# A helical minibinder against methylglyoxal synthase

An aspartate carries its negative charge on a helix of *Streptomyces* methylglyoxal synthase, in a site otherwise rich in alanines, leucines and histidines. This enzyme is the target of a 69-residue minibinder.

Target sequence: MRVALVAQNGKKEALRAWATKHEAKLAGHDLVATGGTAQVLTECGLTARALASGPLGGDLHVAHLVATGEVDICIFLRDPAVHPAHEADVSALVRLALVHDVPLAQNESTANAVLTALL

Starting binder: SEEEEEEEEEEILDSLIEFIDKLSEYIEEHPDDEEGRKEVEEIIEMAKSLYRIFADYMIERRERRRERQ

A model of the two together, with the target as the first chain:
Amino acid sequence: MRVALVAQNGKKEALRAWATKHEAKLAGHDLVATGGTAQVLTECGLTARALASGPLGGDLHVAHLVATGEVDICIFLRDPAVHPAHEADVSALVRLALVHDVPLAQNESTANAVLTALL
Amino acid sequence: SEEEEEEEEEEILDSLIEFIDKLSEYIEEHPDDEEGRKEVEEIIEMAKSLYRIFADYMIERRERRRERQ
């Protein structure tokens, strides 16, 4: 499966622990991530395609992959402390995932359920 | 057809992402141009807003078609 992964800054270490724990399952799939998240995944021994991360972040790029049917599952670990300036891109991602019926996990508990059921 | 319209809509969104990516590359290639960087960052924010507006239009149009069926 094609899996998009994003961890907002306060969630990068949570993603590291989660990806390390589930490395064997994740390794069997095509991983794509925002630049900082891709670096974390690489440090866990996984291979992930890094999306271009401009000064304005890669959240809209992930939303675009959802809109064009290029990802099967999205794991987007949200940090509640993230500034409102980025919420519009996240809202676009959430709406596009709903319309395209793409599984979207926004926290670790949901990511665990998605992993167990779909990966 | 609906499939052709959906492909056209996706092409428009893809063009906006490409535009944003090219502007981002431009900023990275000119790191010492502080004033130019700020102006291009504003253009990027405007392009992101256009993307979100068109995506909403696309979603609403597809939802209205589904409701009539």
């Amino acid at each position: 499966m094609r899996v998009a992964l994003v961890a907002q800054n306060g969630k990068k270490e949570a993603l590291r622990a989660w990806a390390t724990k589930h490395e064997a399952k994740l390794a069997g799939h095509d991983l794509v991530a925002t630049g900082g998240t891709a670096q974390v995944l690489t440090e866990c021994g996984l291979t992930a395609r890094a999306l271009a991360s401009g000064p304005l972040g890669g959240d809209l790029h992930v939303a675009h992959l959802v809109a064009t049917g290029e990802v099967d599952i999205c794991i987007f670990l949200r940090d509640p402390a993230v500034h409102p300036a980025h919420e519009a891109d996240v809202s676009a991602l959430v709406r596009l995932a709903l319309v395209h019926d793409v599984p979207l996990a926004q926290n670790e508990s949901t990511a665990n359920a998605v992993l167990t059921a779909l990966l | 057809s609906e499939e052709e319209e959906e492909e056209e809509e996706e092409e428009i969104l893809d063009s906006l992402i490409e535009f944003i990516d090219k502007l981002s590359e431009y900023i990275e290639e000119h790191p010492d141009d502080e004033e130019g960087r700020k102006e291009v960052e504003e253009i990027i924010e405007m392009a992101k807003s256009l993307y979100r507006i068109f995506a909403d239009y696309m979603i609403e149009r597809r939802e209205r078609r589904r409701e009539r069926q």

All structures here are computer models, and their effects on binding are predicted, not measured. Each round makes substitutions in the reference, the best binder so far. The first reference is the starting design, which has no dependable pose on the target.

## Round 1: leucine 13 to methionine, tyrosine 51 to serine

Binder Leu13 lies in helix 1 and Tyr51 in helix 2, neither with assignable contacts. The variant is predicted to associate less readily than the reference. Its placement is also uncertain, leaving no structural explanation.

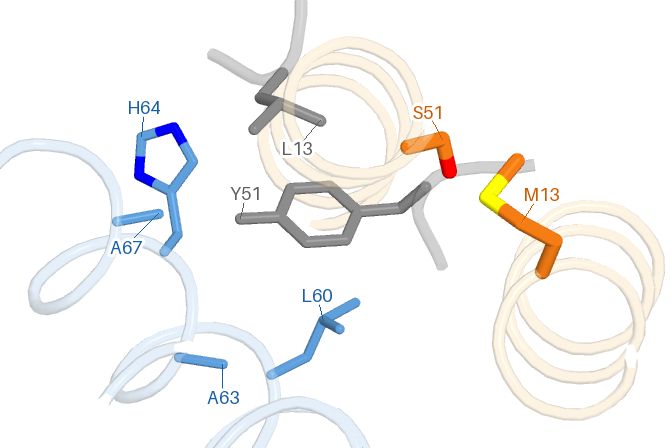
Positions 13 and 51 near target Leu60 and His64, with old side chains gray, new ones orange and target residues blue. In every panel, a dashed line is a polar contact in that particular model; some don't hold up in repeat predictions, and the text doesn't count them.

## Round 2: aspartate 21 to glutamate, arginine 52 to lysine

Binder Asp21 (helix 1) and Arg52 (helix 2) likewise have no known partners. With these substitutions, the binder is expected to hold the target less firmly. Both preserve charge, and no reliable pose emerges to account for the loss.

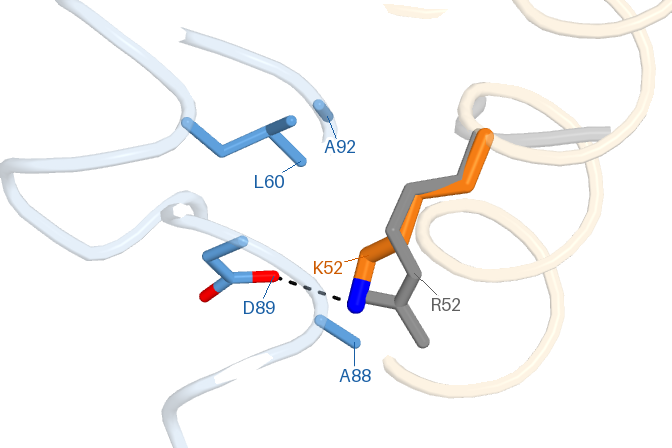
Arginine 52 to lysine beside target Ala88, Asp89 and Ala92.

## Round 3: glutamate 8 to arginine, lysine 48 to arginine

Binder Glu8 (helix 1) and Lys48 (helix 2) also lack defined contacts. This pair gives far tighter predicted binding and becomes the reference.

A definite pose appears, with Arg48 lying against target Leu60 and forming a salt bridge to Asp89. Arg8 finds no lasting partner. Arg48 is thus the likelier cause, perhaps because its flat guanidinium group reaches farther and offers more hydrogen bonds than lysine's amine.

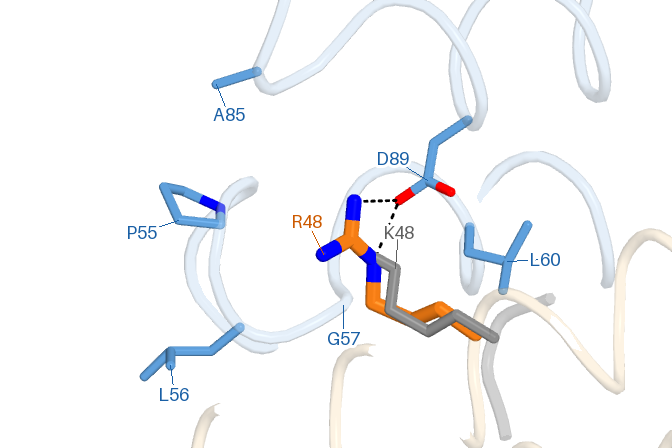
Lysine 48 to arginine among target Pro55, Leu60 and Asp89.

## Round 4: arginine 52 to glutamine, isoleucine 59 to valine

Binder Arg52 rests on target Ala88 and Ala92 and also pairs with Asp89. Farther along helix 2, Ile59 meets target Arg95, Leu96 and Val99. Predicted affinity decreases sharply, and the pose becomes uncertain. Glutamine removes a charge and valine shrinks a hydrophobic contact, so either could be responsible.

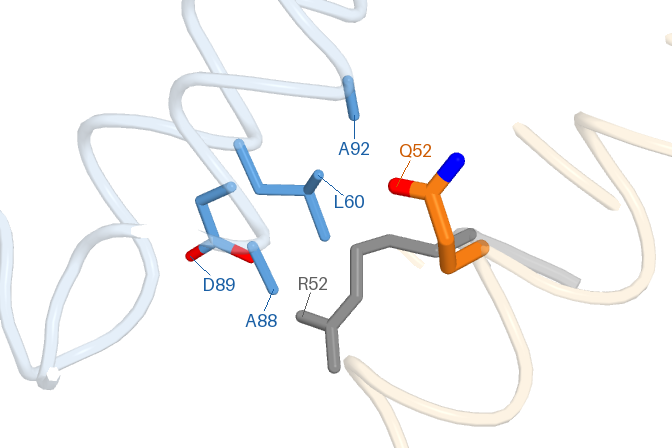
Arginine 52 to glutamine, overlaid on the earlier pose near target Asp89.

## Round 5: aspartate 14 to threonine, serine 24 to alanine

In helix 1, binder Asp14 hydrogen-bonds to target His64, and Ser24 to the backbone of Leu56. The modelled variant engages the target more strongly and becomes the reference.

Thr14 keeps the bond to His64, which evidently needs no negative charge, while Ala24 nestles against Leu56. A nonpolar contact may suit this loop leucine better, though either substitution could supply the gain.

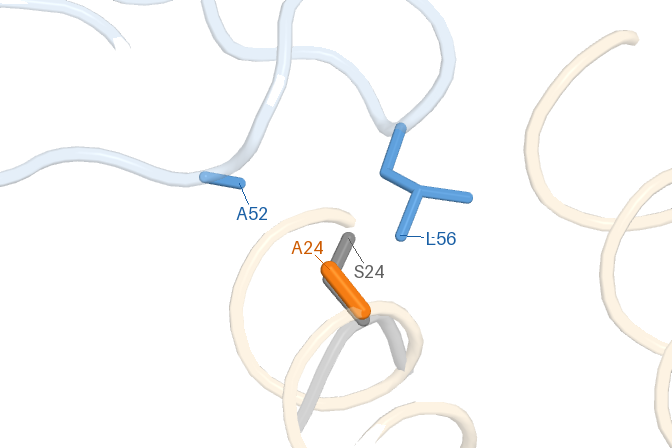
Serine 24 to alanine beside target Ala52 and Leu56.

## Round 6: arginine 52 to asparagine, isoleucine 59 to leucine

Binder Arg52 bridges to target Asp89 across Ala88 and Ala92, and Ile59 covers Arg95, Leu96 and Val99. These substitutions are expected to lower affinity greatly.

Leu59 keeps the same partners, but Asn52 offers only a hydrogen bond to Asp89. Binder Glu60 also loses a salt bridge to target Arg95. The shorter, neutral residue at 52 is the leading suspect.

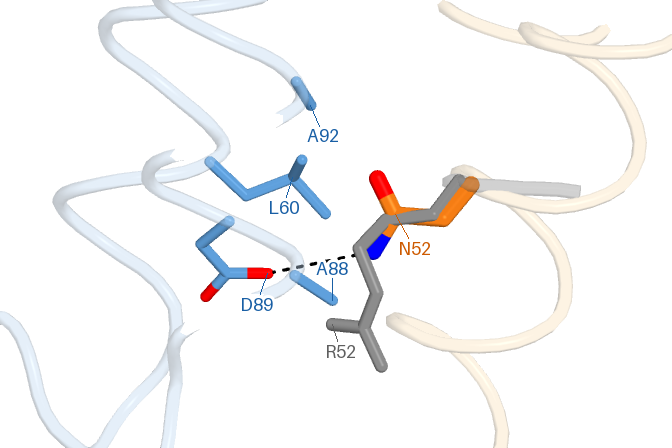
Arginine 52 to asparagine near target Ala88, Asp89 and Ala92.

## Round 7: leucine 13 to glutamate, isoleucine 44 to tyrosine

Binder Leu13 grazes target His64, while Ile44 in helix 2 leans on Leu56. The variant is predicted to associate much less readily, and it has no settled pose. Tyrosine may crowd the target's loop, or glutamate may be poorly tolerated at the interface's edge.

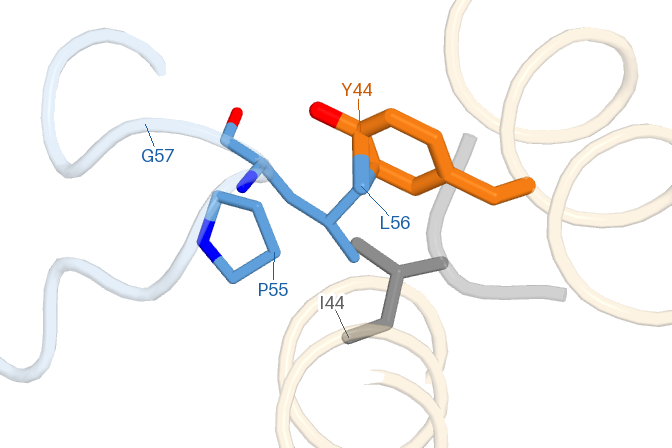
Isoleucine 44 to tyrosine beside target Pro55, Leu56 and Gly57.

## Round 8: aspartate 21 to leucine, glutamate 45 to alanine

Binder Asp21 brushes target His61, and Glu45 in helix 2 has no consistent contact. With this pair, the modelled binder holds the target less firmly. Leu21 now presses against His61, while Ala45 stays clear. Covering a polar histidine with hydrocarbon may cost more than it returns.

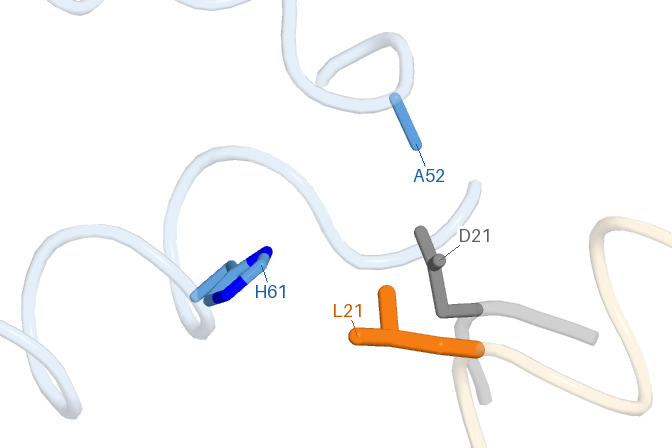
Aspartate 21 to leucine near target Ala52 and His61.

## Round 9: alanine 24 to valine, arginine 52 to histidine

Binder Ala24 touches target Leu56, and Arg52 spans Ala88, Asp89 and Ala92. The prediction is for looser binding.

Val24 adds contact with target Ala52. His52 touches Ala88 and hydrogen-bonds to Asp89, without a salt bridge. Binder Ile44 loses target Leu56, and Glu60 loses Arg95. Extra bulk at 24 may shift the helices, or the missing charge may weaken their anchorage.

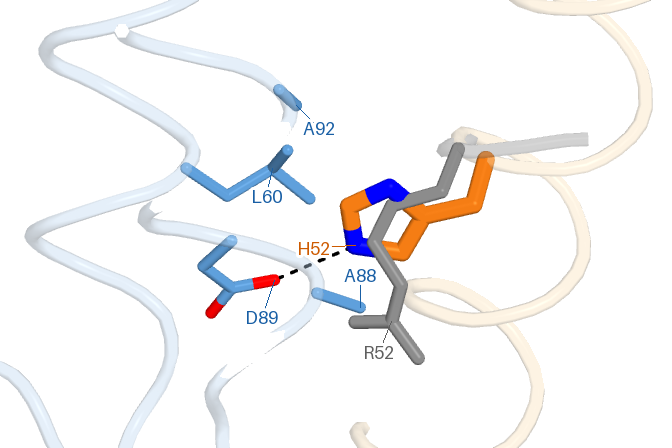
Arginine 52 to histidine near target Ala88 and Asp89.

## Round 10: isoleucine 27 to valine, glutamate 45 to alanine, isoleucine 59 to leucine

Binder Ile27 in helix 1 skims target Leu56, Glu45 has no partner, and Ile59 sits on Arg95, Leu96 and Val99. Predicted affinity increases, making this the reference.

Val27 settles against Leu56, Ala45 remains uninvolved, and Leu59 keeps its predecessor's partners. Better hydrophobic fit may explain the gain, which comes despite losing the bridge from binder Glu60 to target Arg95. Since Ala45 and Leu59 are tolerated here, suspicion in rounds 6 and 8 falls on Asn52 and Leu21.

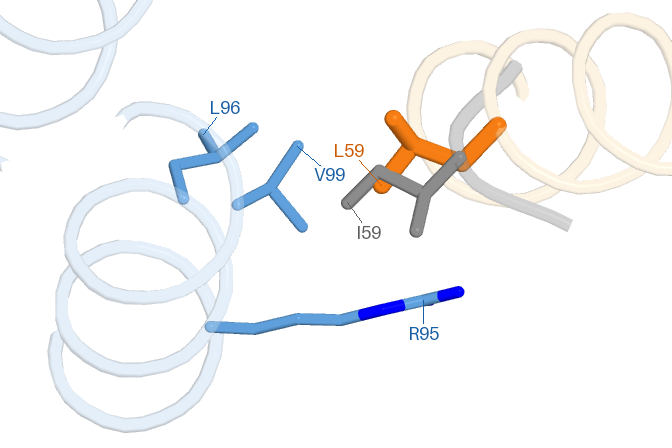
Isoleucine 59 to leucine against target Arg95, Leu96 and Val99.

## Round 11: glutamate 41 to methionine, leucine 59 to alanine

In helix 2, binder Glu41 lies against target Leu56, and Leu59 covers Arg95, Leu96 and Val99. The variant is computed to engage the target less strongly. Met41 reaches Pro55 as well as Leu56, but Ala59 only skims Arg95 and Val99. Uncovering that patch probably outweighs any benefit from methionine.

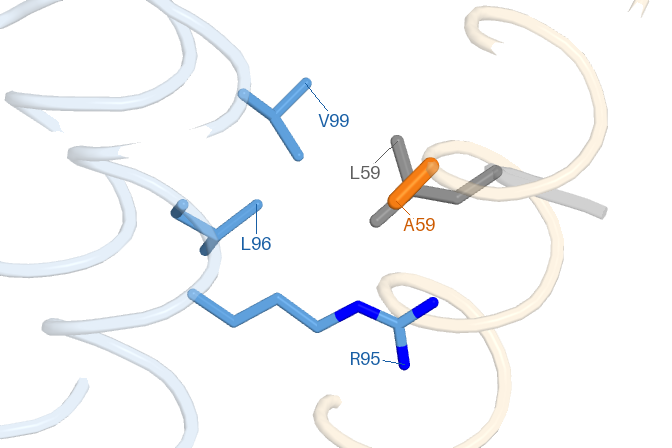
Leucine 59 to alanine facing target Arg95, Leu96 and Val99.

## Round 12: tyrosine 51 to methionine, aspartate 56 to tyrosine

Binder Tyr51 lies against target Leu60 and His64, hydrogen-bonding to the latter. Asp56, also in helix 2, forms a salt bridge with target Arg95. The substitutions are expected to lower affinity steeply, and the pose becomes unreliable. Methionine lacks tyrosine's ring and hydroxyl, while Tyr56 has no negative charge; either loss could matter.

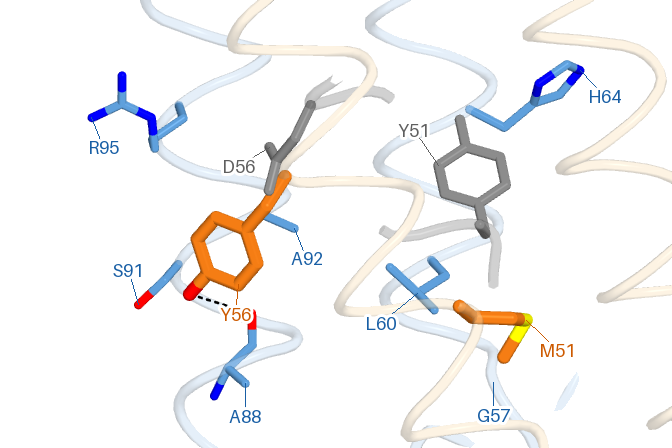
Tyrosine 51 to methionine and aspartate 56 to tyrosine near target Leu60, His64 and Arg95.

## Round 13: glutamate 9 to aspartate, phenylalanine 54 to tyrosine

Neither binder Glu9 (helix 1) nor Phe54 (helix 2) makes lasting contact with the target. The variant is predicted to associate more readily and becomes the reference. Neither new residue has a steady partner either, so contacts do not explain the gain.

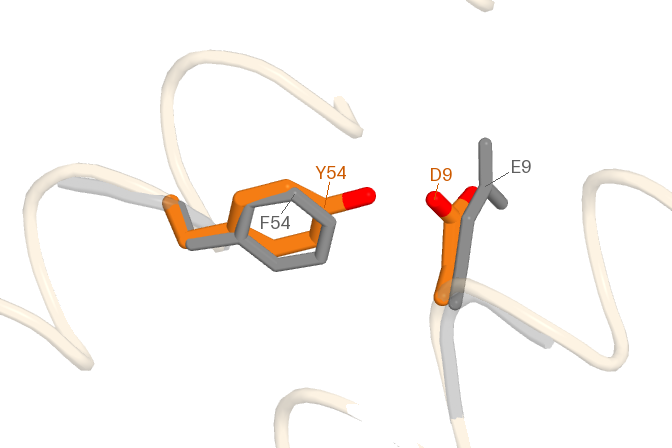
Glutamate 9 to aspartate and phenylalanine 54 to tyrosine, with no target residue near enough to draw.

## Round 14: glutamate 7 to alanine, isoleucine 17 to methionine

In helix 1, binder Glu7 has no regular partner, whereas Ile17 fits against target Leu60, His61 and His64. With these substitutions, the modelled binder holds the target about as firmly, and the reference stands. Ala7 stays clear, and Met17 keeps both histidines but loses Leu60. The position seems to allow some variety in hydrophobic shape.

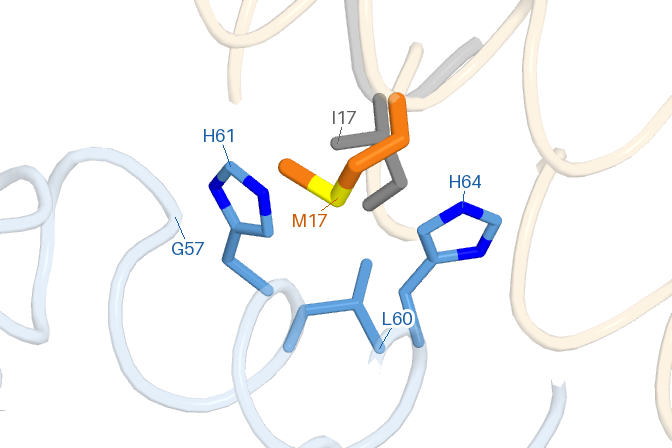
Isoleucine 17 to methionine among target Leu60, His61 and His64.

## Round 15: leucine 13 to arginine, isoleucine 20 to threonine, glutamate 60 to tyrosine

All three binder residues make only glancing contacts: Leu13 with target His64, Ile20 with Leu56, Gly57 and Leu60, and Glu60 with Arg95. Predicted binding is far looser, with no trustworthy pose. Such light contacts hardly explain this, although polar replacements at 13 and 20 might disturb the binder's own fold.

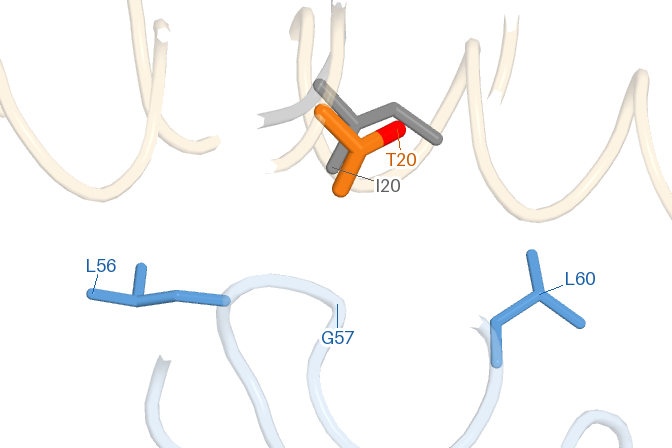
Isoleucine 20 to threonine, overlaid on the earlier pose near target Leu56, Gly57 and Leu60.

## Round 16: aspartate 21 to leucine, tyrosine 57 to phenylalanine

Binder Asp21 just reaches target His61, and Tyr57 in helix 2 has no stable contact. Predicted affinity decreases. Leu21 again lies against His61, while Phe57 stays uninvolved. Two losses with different companion substitutions suggest that leucine suits this polar spot poorly.

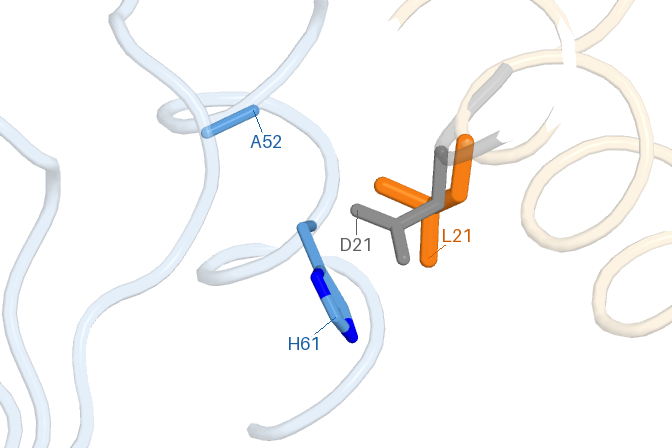
Aspartate 21 to leucine beside target Ala52 and His61.

## Round 17: isoleucine 17 to methionine, arginine 52 to asparagine

Binder Ile17 contacts target Leu60, His61 and His64, while Arg52 covers Ala88 and Ala92 and pairs with Asp89. The modelled variant engages the target far less strongly.

Met17 keeps the histidines. Asn52 touches Ala88 and hydrogen-bonds to Asp89, and binder Ala24 loses target Leu56. Because Met17 was tolerated in round 14, losing arginine's charge and reach is the probable cause.

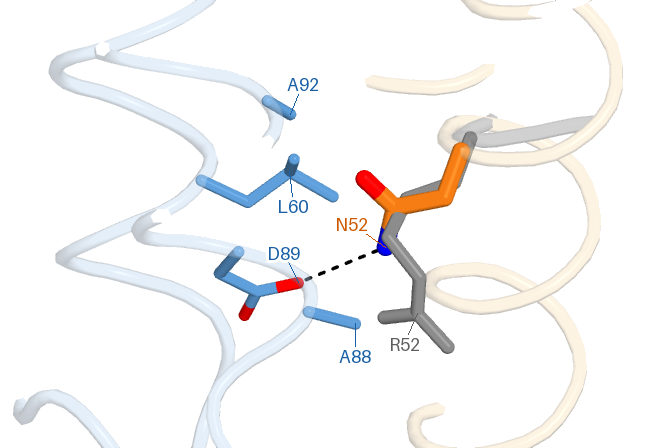
Arginine 52 to asparagine beside target Ala88 and Asp89.

## The final design

The best design comes from round 13 and carries the substitutions of rounds 3, 5, 10 and 13. It has a confidently modelled interface and is predicted to bind far better than the start.

Final binder: SEEEEEERDEEILTSLIEFIDKLAEYVEEHPDDEEGRKEVEEIIAMARSLYRIYADYMLERRERRRERQ

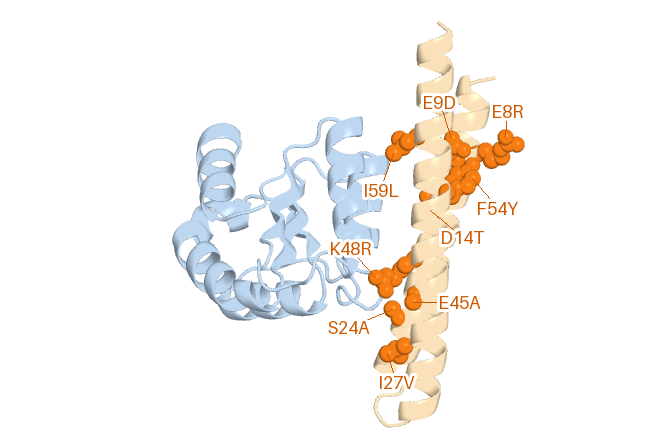
The final complex, with the target pale blue, the binder pale orange and side chains that differ from the start as orange spheres.

## What the target wants

The predictions favor arginines at binder positions 48 and 52, both paired with target Asp89 and lying along nonpolar neighbors. Every variant replacing Arg52 fares worse, even with lysine, although none tests that change alone. Binder Asp56 supplies the opposite charge for target Arg95.

Around target Leu60 and His64, the models favor Tyr51 for packing and hydrogen bonding, Thr14 as another hydrogen-bond partner, and isoleucine or methionine at 17. The target's Leu56 suits compact nonpolar residues, namely binder Ala24, Val27 and Ile44, with Glu41 alongside. Position 59 calls for a full-sized aliphatic residue, such as leucine, over target Leu96 and Val99.

The predictions discourage shortening 52 or 59 and placing leucine at 21. More tentatively, they disfavor charge at 13, extra bulk at 24 or 44, and replacing Tyr51 or Asp56.